# Mutating a minibinder against a phosphatidylglycerol/phosphatidylinositol transfer protein

The target is a phosphatidylglycerol/phosphatidylinositol transfer protein from Agaricales.

Target sequence: MKFAATSAVFFSLAGLVASATIAKRNCPQAARFGGLSAFPVTVSPGDFNTQSITVSVNLNCPIEQFGIVPQFLDYTIEVPEASNNGHEQPIVLARRTFNFVPGTIQPTDEFTTQVPHAPFFAGAPYNIVLNMVYPINGTDGSSVLVEGGVSFPITIDA

Starting binder: QLLDEDAFEIVLERDGKTVKFLVYPRDGNFQEAKNNPAIVERRRRRLERKWDFLLEVAERAAS

Predicted structure:
């Protein structure tokens, strides 16, 4: 849809995008794999008062608009790939099964854990990353698994 | 289709079973990630480390 019908196209293009979003329950592509959040956003491993984190994902958009029903949720702490020049490995927070019950309103996964004692670097840009796995049908009846994910930035006071 | 963005394929084989993955790169730079063999290999190794969970998902889907 790239063309030079410019003045009417500018607000028409914006209207088209808004119209499509509204008709499909306002789930943007950024919400395709869920709305990930965590609290608190600053954690200190090994400090009893600040070492715990609650992680939550809202799965309404993947399930209701994008047809994605995840079965496996893999939560890690990672440095973003673009910033991972030291090749830091993911640190596992949780690996959880998810069993969607049809009819559930605002399906959510949530857990609380302590951030593990790992060799975190001060000032590094850490994220909580959720990688989810779900099956799709192959054209010949074989299984094809899809892995998609979202991230949520946190601060680790190491 | 779920694949309106670039995704890359990873195939794992173990004990005569084959599982195909379509993997979405993260961090907003899909073309750089897709064309970087080191990033692709790192993603492959991550999937290999969780093989038992992934095989369970694939077998459930096939039933």
């Amino acid at each position: 849809m790239k063309f030079a019908a410019t003045s009417a196209v500018f607000f028409s293009l914006a209207g088209l995008v808004a119209s499509a979003t509204i008709a499909k329950r306002n789930c943007p592509q950024a919400a395709r794999f869920g709305g990930l959040s965590a609290f608190p956003v600053t954690v200190s491993p090994g400090d009893f008062n600040t070492q715990s984190i609650t992680v939550s994902v809202n799965l309404n958009c993947p399930i209701e608009q994008f047809g994605i029903v995840p079965q496996f949720l893999d939560y890690t702490i990672e440095v973003p790939e673009a910033s991972n020049n030291g090749h830091e490995q993911p640190i596992v927070l949780a690996r959880r099964t998810f069993n969607f019950v049809p009819g559930t309103i605002q399906p959510t996964d949530e857990f609380t854990t302590q951030v593990p004692h790992a060799p975190f670097f001060a000032g590094a840009p850490y994220n909580i990353v959720l990688n989810m796995v779900y099956p799709i049908n192959g054209t010949d009846g074989s299984s094809v698994l899809v892995e998609g994910g979202v991230s949520f930035p946190i601060t680790i006071d190491a | 289709q779920l694949l309106d963005e670039d995704a890359f394929e990873i195939v794992l084989e173990r004990d005569g079973k084959t599982v195909k993955f379509l993997v979405y790169p993260r961090d907003g730079n899909f073309q750089e990630a897709k064309n970087n063999p080191a990033i692709v290999e790192r993603r492959r190794r991550r999937l290999e480390r969780k093989w038992d969970f992934l095989l369970e998902v694939a077998e459930r889907a096939a039933s």

Every structure and binding effect here is predicted by computation, and none has been measured.

## V19->D + L22->W

Does V19->D + L22->W reduce the binder's affinity for the target?

Yes, it is predicted to. Binder strand residue V19 originally rests on target L145, while L22 touches target V144 and V146 and pairs its backbone with L145 and E147. The variant cannot be docked reliably, perhaps because of the new charge, the bulky ring or both. The starting design remains the incumbent, the best so far.

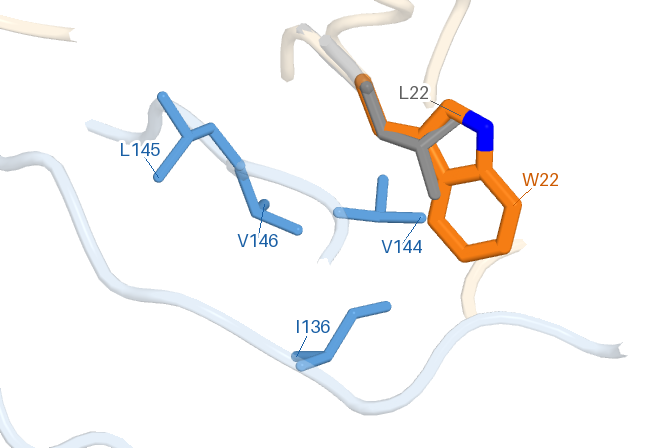
L22->W beside target V144 and V146, with the old side chain gray, the new one orange and target residues blue. Only one of the repeated predictions is pictured each time, with dashes for its possible hydrogen bonds; only those that persist from model to model count as bonds in the text.

## L22->V

I need a binder at least as good as the incumbent. Does L22->V clear that bar?

Yes, it is predicted to match it, though it is not adopted. Valine loses the packing on target V144 and V146 but keeps the backbone hydrogen bonds, which appear to matter more.

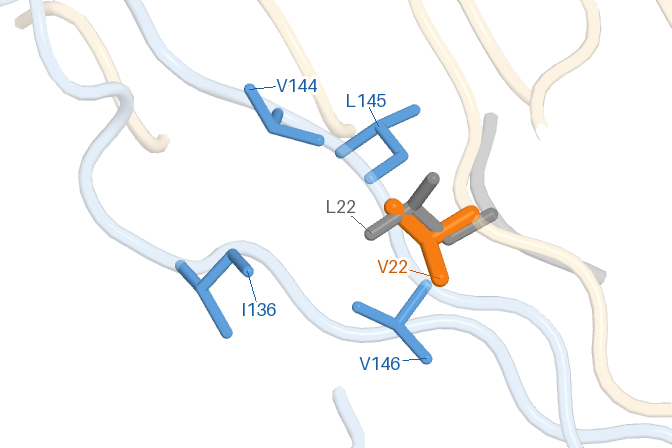
L22->V with target V144, L145 and V146.

## R26->V

In which direction does R26->V push binding?

Sharply upward, by prediction. In this binder loop, arginine forms a salt bridge with target E78 and a hydrogen bond with N131. Valine gives up both, keeps the packing on V129 and G149 and adds V150 and S151, while binder R42 gains a salt bridge with target E81. A compact side chain may suit this largely nonpolar patch in the current design. The variant becomes the incumbent.

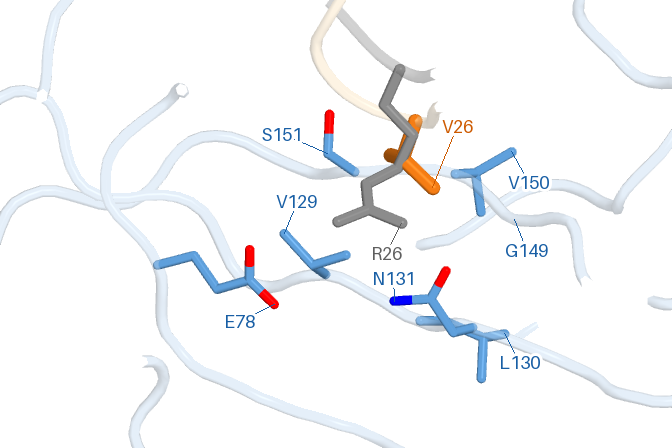
R26->V with target E78, V129, N131 and G149 to S151.

## F21->D

Which way should F21->D shift affinity?

Downward; predicted affinity drops steeply. The binder strand's phenylalanine lies against target L145, and with aspartate no dependable complex emerges. A short, charged side chain is probably a poor partner for leucine. The incumbent stays.

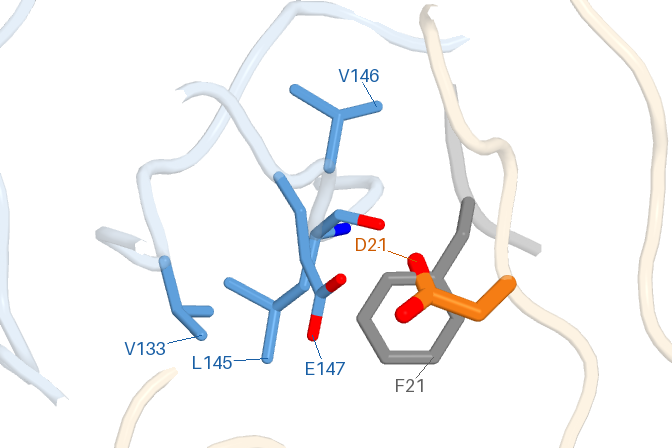
F21->D with target V133 and L145.

## V57->I

Relative to the incumbent, would V57->I raise or lower binding?

It is expected to raise it. Valine, on the binder's third helix, touches target Q71, whereas isoleucine reaches F72 and V133. The better hydrophobic fit plausibly outweighs a new close approach between binder D27 and target E81, both negative. This mutation is kept.

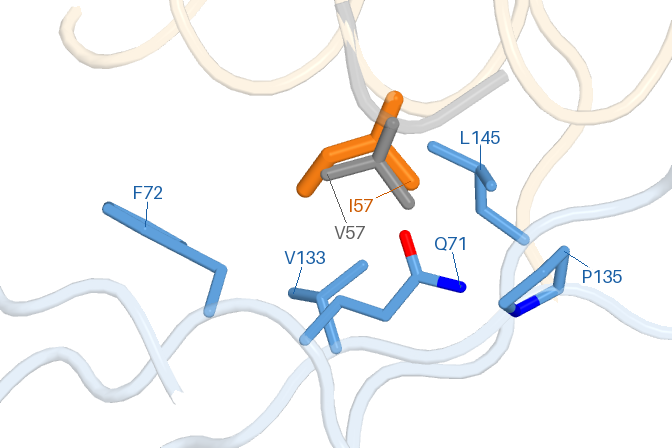
V57->I with target Q71, F72 and V133.

## F21->Y + L22->I

Is complex formation favoured or disfavoured by F21->Y + L22->I?

Strongly disfavoured in the model, so both are dropped. Tyrosine still meets target L145, and isoleucine keeps the backbone pairing while adding V146. Elsewhere, binder D27 loses a hydrogen bond to target E81, and binder R46 leaves target P90. The local contacts do not explain so large a fall.

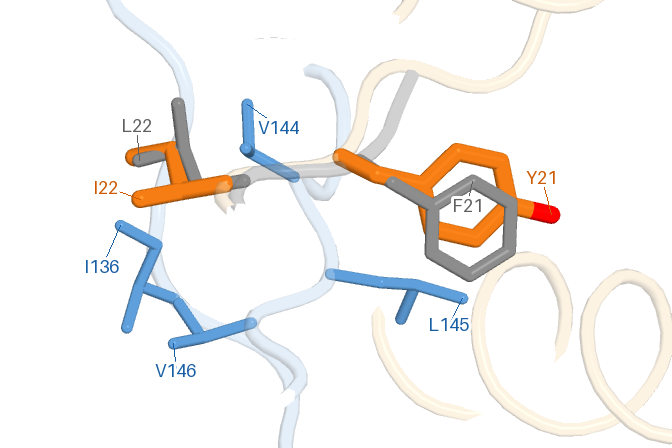
L22->I and F21->Y with target V144, L145 and V146.

## A62->L

Does A62->L weaken binding?

Yes, the prediction is weaker, and alanine stays. Near the end of the binder's third helix, alanine only grazes target S143, while leucine presses against it. A small polar partner may offer leucine little, and binder Y24 also loses contact with target R32.

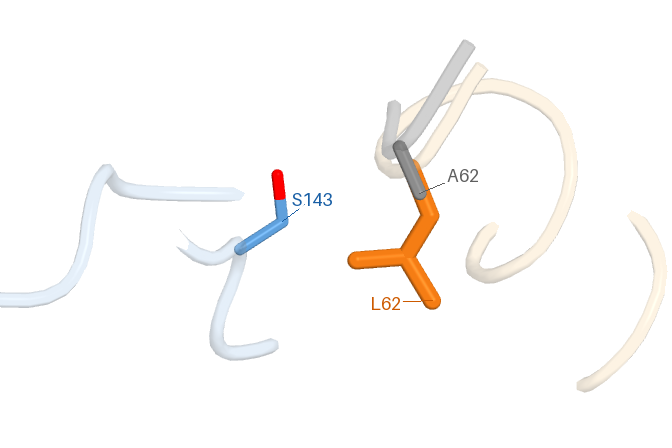
A62->L beside target S143.

## K50->N + F53->V

If I need to at least match the incumbent, will K50->N + F53->V do?

Yes, it is predicted to surpass it, and both mutations are carried forward. On the third helix, K50 forms salt bridges with target D74 and E147 but also lies against positive R95. Neutral asparagine hydrogen-bonds to both D74 and R95, which may suit this mixed charge better. Valine retains phenylalanine's contact with target F72. Neither mutation can be credited alone.

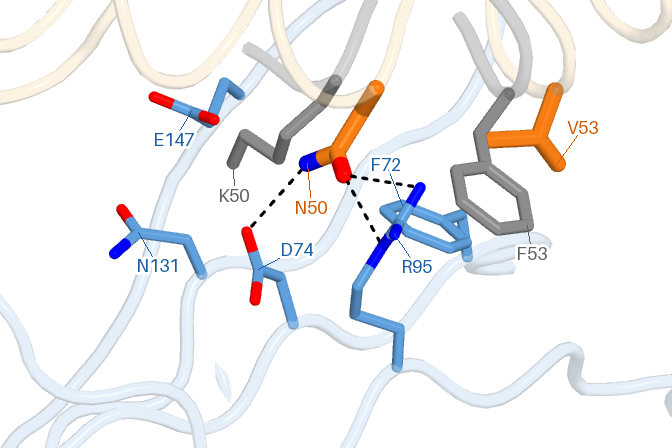
K50->N and F53->V with target F72, D74, R95 and E147.

## V26->R

Where does V26->R move binding?

Nowhere much, according to the prediction, so valine stays. Arginine gives up target V150 but makes salt bridges with E78 and E81 and a hydrogen bond with N131. Valine's earlier advantage therefore seems to depend on the rest of the binder, which has since changed.

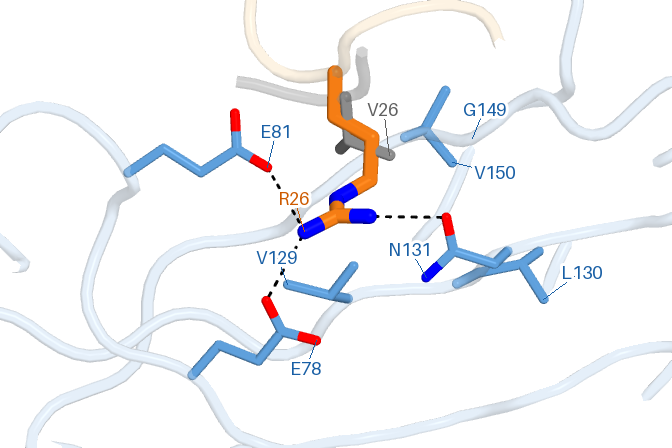
V26->R with target E78, E81, N131 and V150.

## V26->I + L54->G + A58->V

What shift in affinity should follow V26->I + L54->G + A58->V?

A large predicted drop, and the variant is discarded. I26 loses target V129, and V58 adds target S143 to its contact with L145. Where L54 covers target F72, V133 and L145, glycine hardly reaches L145. Glycine may also destabilize the helix, but the three effects cannot be separated.

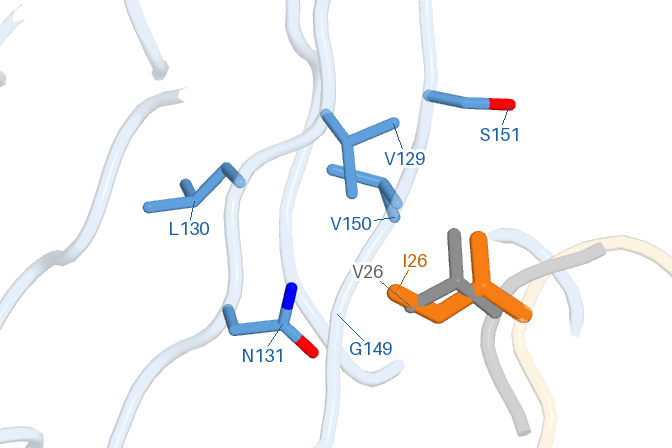
V26->I with target V129, G149 and V150.

## N50->Q + I57->V

Would N50->Q + I57->V bind more or less tightly than the incumbent?

Less tightly, by prediction. The longer glutamine keeps the hydrogen bond to target D74 but misses R95. Valine keeps target Q71 but loses P135, which isoleucine touches in the incumbent. Either loss could contribute, and neither mutation is kept.

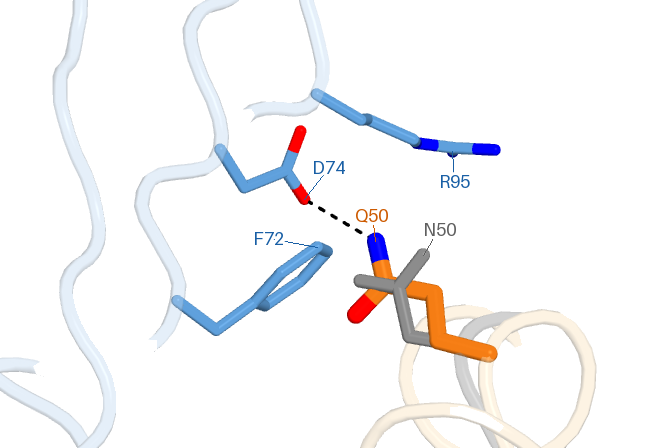
N50->Q with target F72, D74 and R95.

## L54->E + I57->E

Does L54->E + I57->E favour or disfavour the complex?

It heavily disfavours it in the model, leaving no trustworthy pose. These helix positions face target F72, V133, P135 and L145, where two carboxylates would probably shed water with little in return. The incumbent stands.

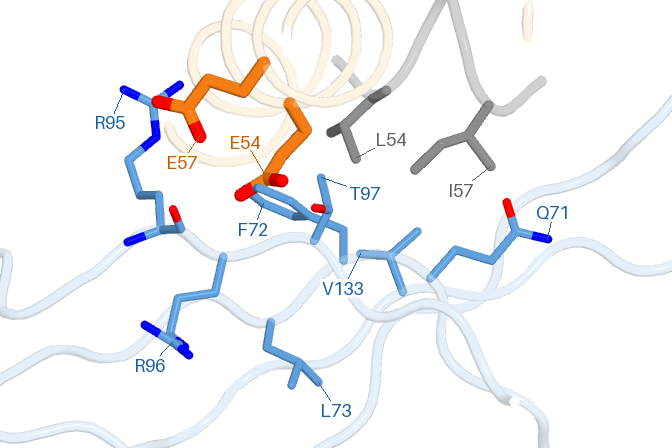
L54->E and I57->E, laid onto the earlier design's pose, with target Q71, F72 and V133.

## F21->Y

Does F21->Y reduce affinity?

Yes, predicted affinity falls, and phenylalanine stays. Both rings contact target L145, so the contacts do not account for the loss. Taken with the aspartate result, it suggests that this position dislikes polar groups, even one hydroxyl.

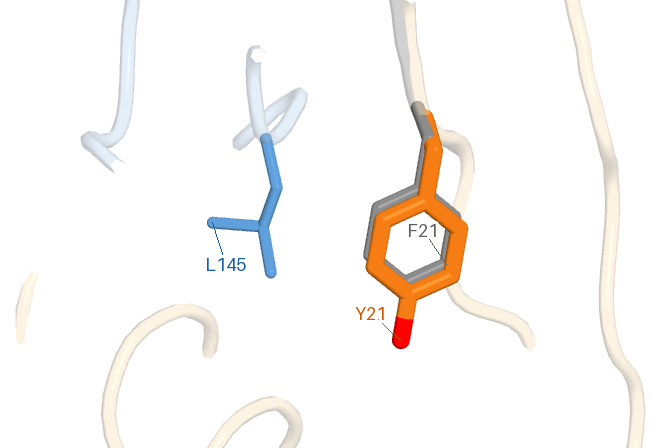
F21->Y beside target L145.

## V23->I + Y24->K + R42->S

Does V23->I + Y24->K + R42->S meet my need for a binder no worse than the incumbent?

Yes, it ties in the prediction, without replacing it. I23 packs on target E147, which valine only brushes. K24 preserves tyrosine's backbone pairing and contacts with target F33 and V146, but brings positive charge near target R32. S42 forfeits the salt bridge to target E81, while binder R49 gains one with target D74. Gains and losses may cancel.

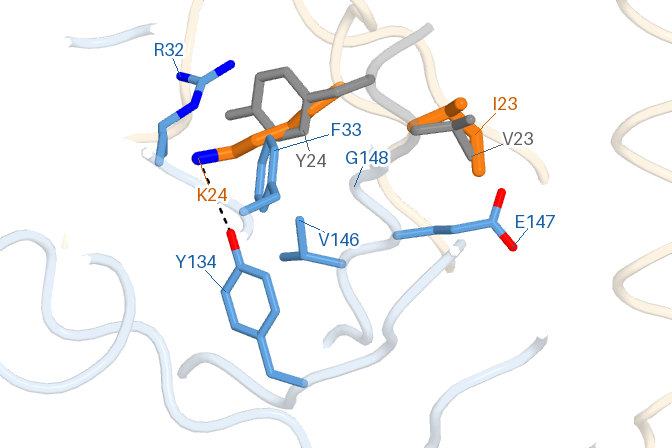
Y24->K and V23->I with target R32, F33, V146 and E147.

## V23->I + R43->I + L54->N

Which way does V23->I + R43->I + L54->N push binding?

Upward in the model, making this the incumbent. I23 again packs on target E147, and I43 has no lasting target contact where arginine had little. N54 keeps target L145 but releases F72 and V133. Binder Y24 gains a backbone hydrogen bond to target G149, and binder R42 takes over from R46 in bridging to target E78. The longer strand pairing may help, but no single mutation can claim the gain.

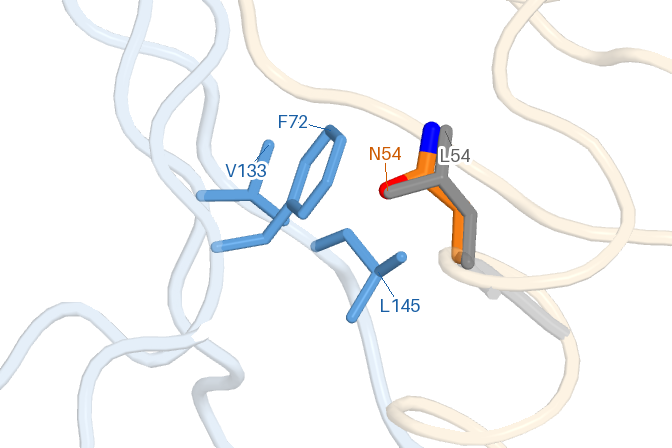
L54->N with target F72, V133 and L145.

## L22->V

How should L22->V shift affinity in this background?

In neither direction; predicted affinity is about the same, and leucine stays. Valine again loses target V144 while the backbone bonds to L145 and E147 hold.

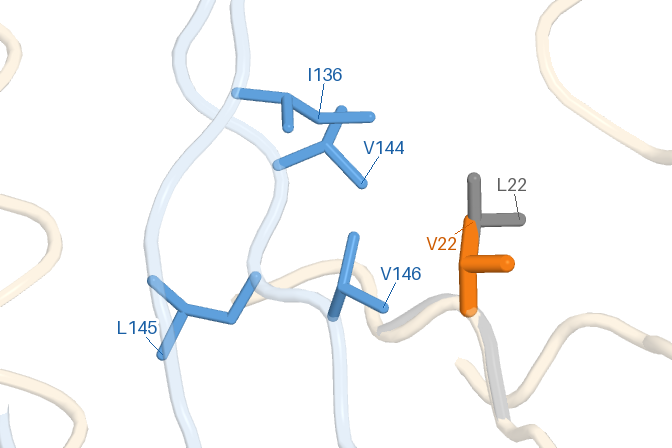
L22->V with target V144, L145 and V146.

## L22->V + Q31->E

Would L22->V + Q31->E raise or lower binding?

Neither is expected, so the incumbent remains. V22 behaves as before. Position 31, on the binder's second helix, has no persistent target contact as either residue, which probably explains why the charge is tolerated.

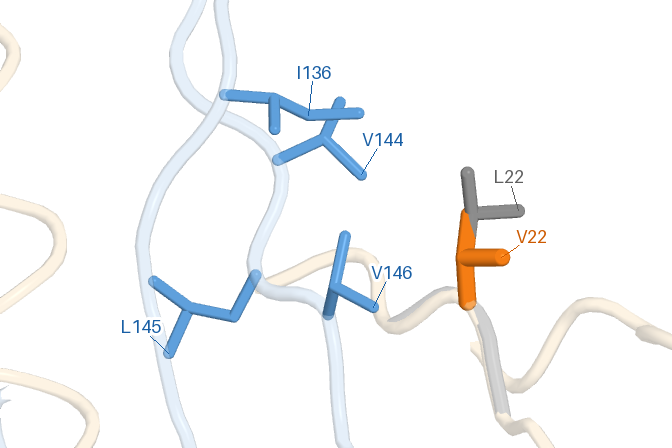
L22->V with target I136 and V144 to V146.

## K20->R

Is the complex favoured or disfavoured by K20->R?

Neither, by prediction, and lysine stays. On the binder strand, both long, positive side chains lie against target V144, and the backbone bond to L145 is unchanged.

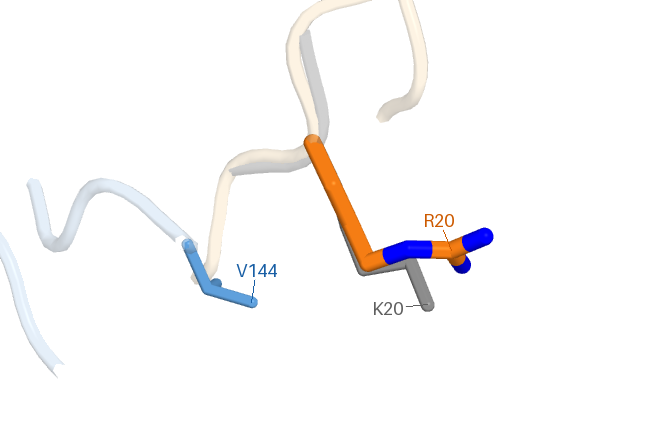
K20->R beside target V144.

## The final design

The best design carries V23->I + R26->V + R43->I + K50->N + F53->V + L54->N + V57->I and is predicted to bind far better than the start.

Final binder: QLLDEDAFEIVLERDGKTVKFLIYPVDGNFQEAKNNPAIVERIRRRLERNWDVNLEIAERAAS

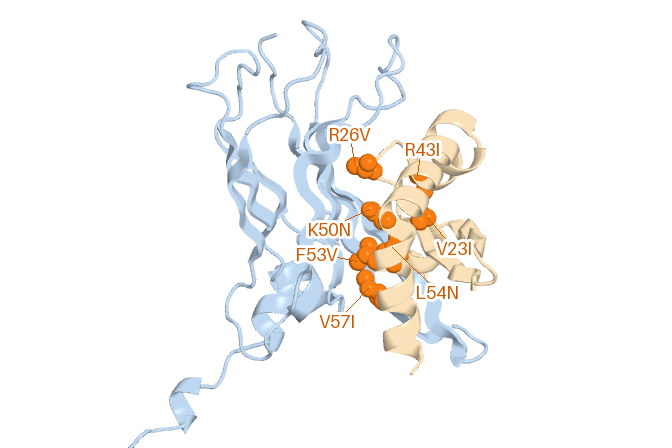
The final complex, with the target pale blue, the binder pale orange and side chains that differ from the start as orange spheres.

## What the target wants

The predictions favor a binder strand whose backbone, at positions 20, 22 and 24, pairs with target L145, E147 and G149. Side chains have some freedom there: lysine or arginine at 20, leucine or valine at 22. Position 21 is stricter, preferring phenylalanine against target L145. At loop position 26, valine suits target V129 and G149 to S151, although arginine equals it in one background.

Along the third helix, the favored design has R42 near target E78 and E81, R46 near E147, and R49 near D74. It places neutral N50 between target D74 and R95, V53 on F72, and I57 against Q71, P135 and L145. Position 54 accepts asparagine in the combination tried.

The predictions argue against aspartate or tyrosine at 21, leucine at 62, and paired glutamates at 54 and 57. The combinations containing D19 with W22, or glycine at 54, also fare poorly, though the responsible mutation is uncertain.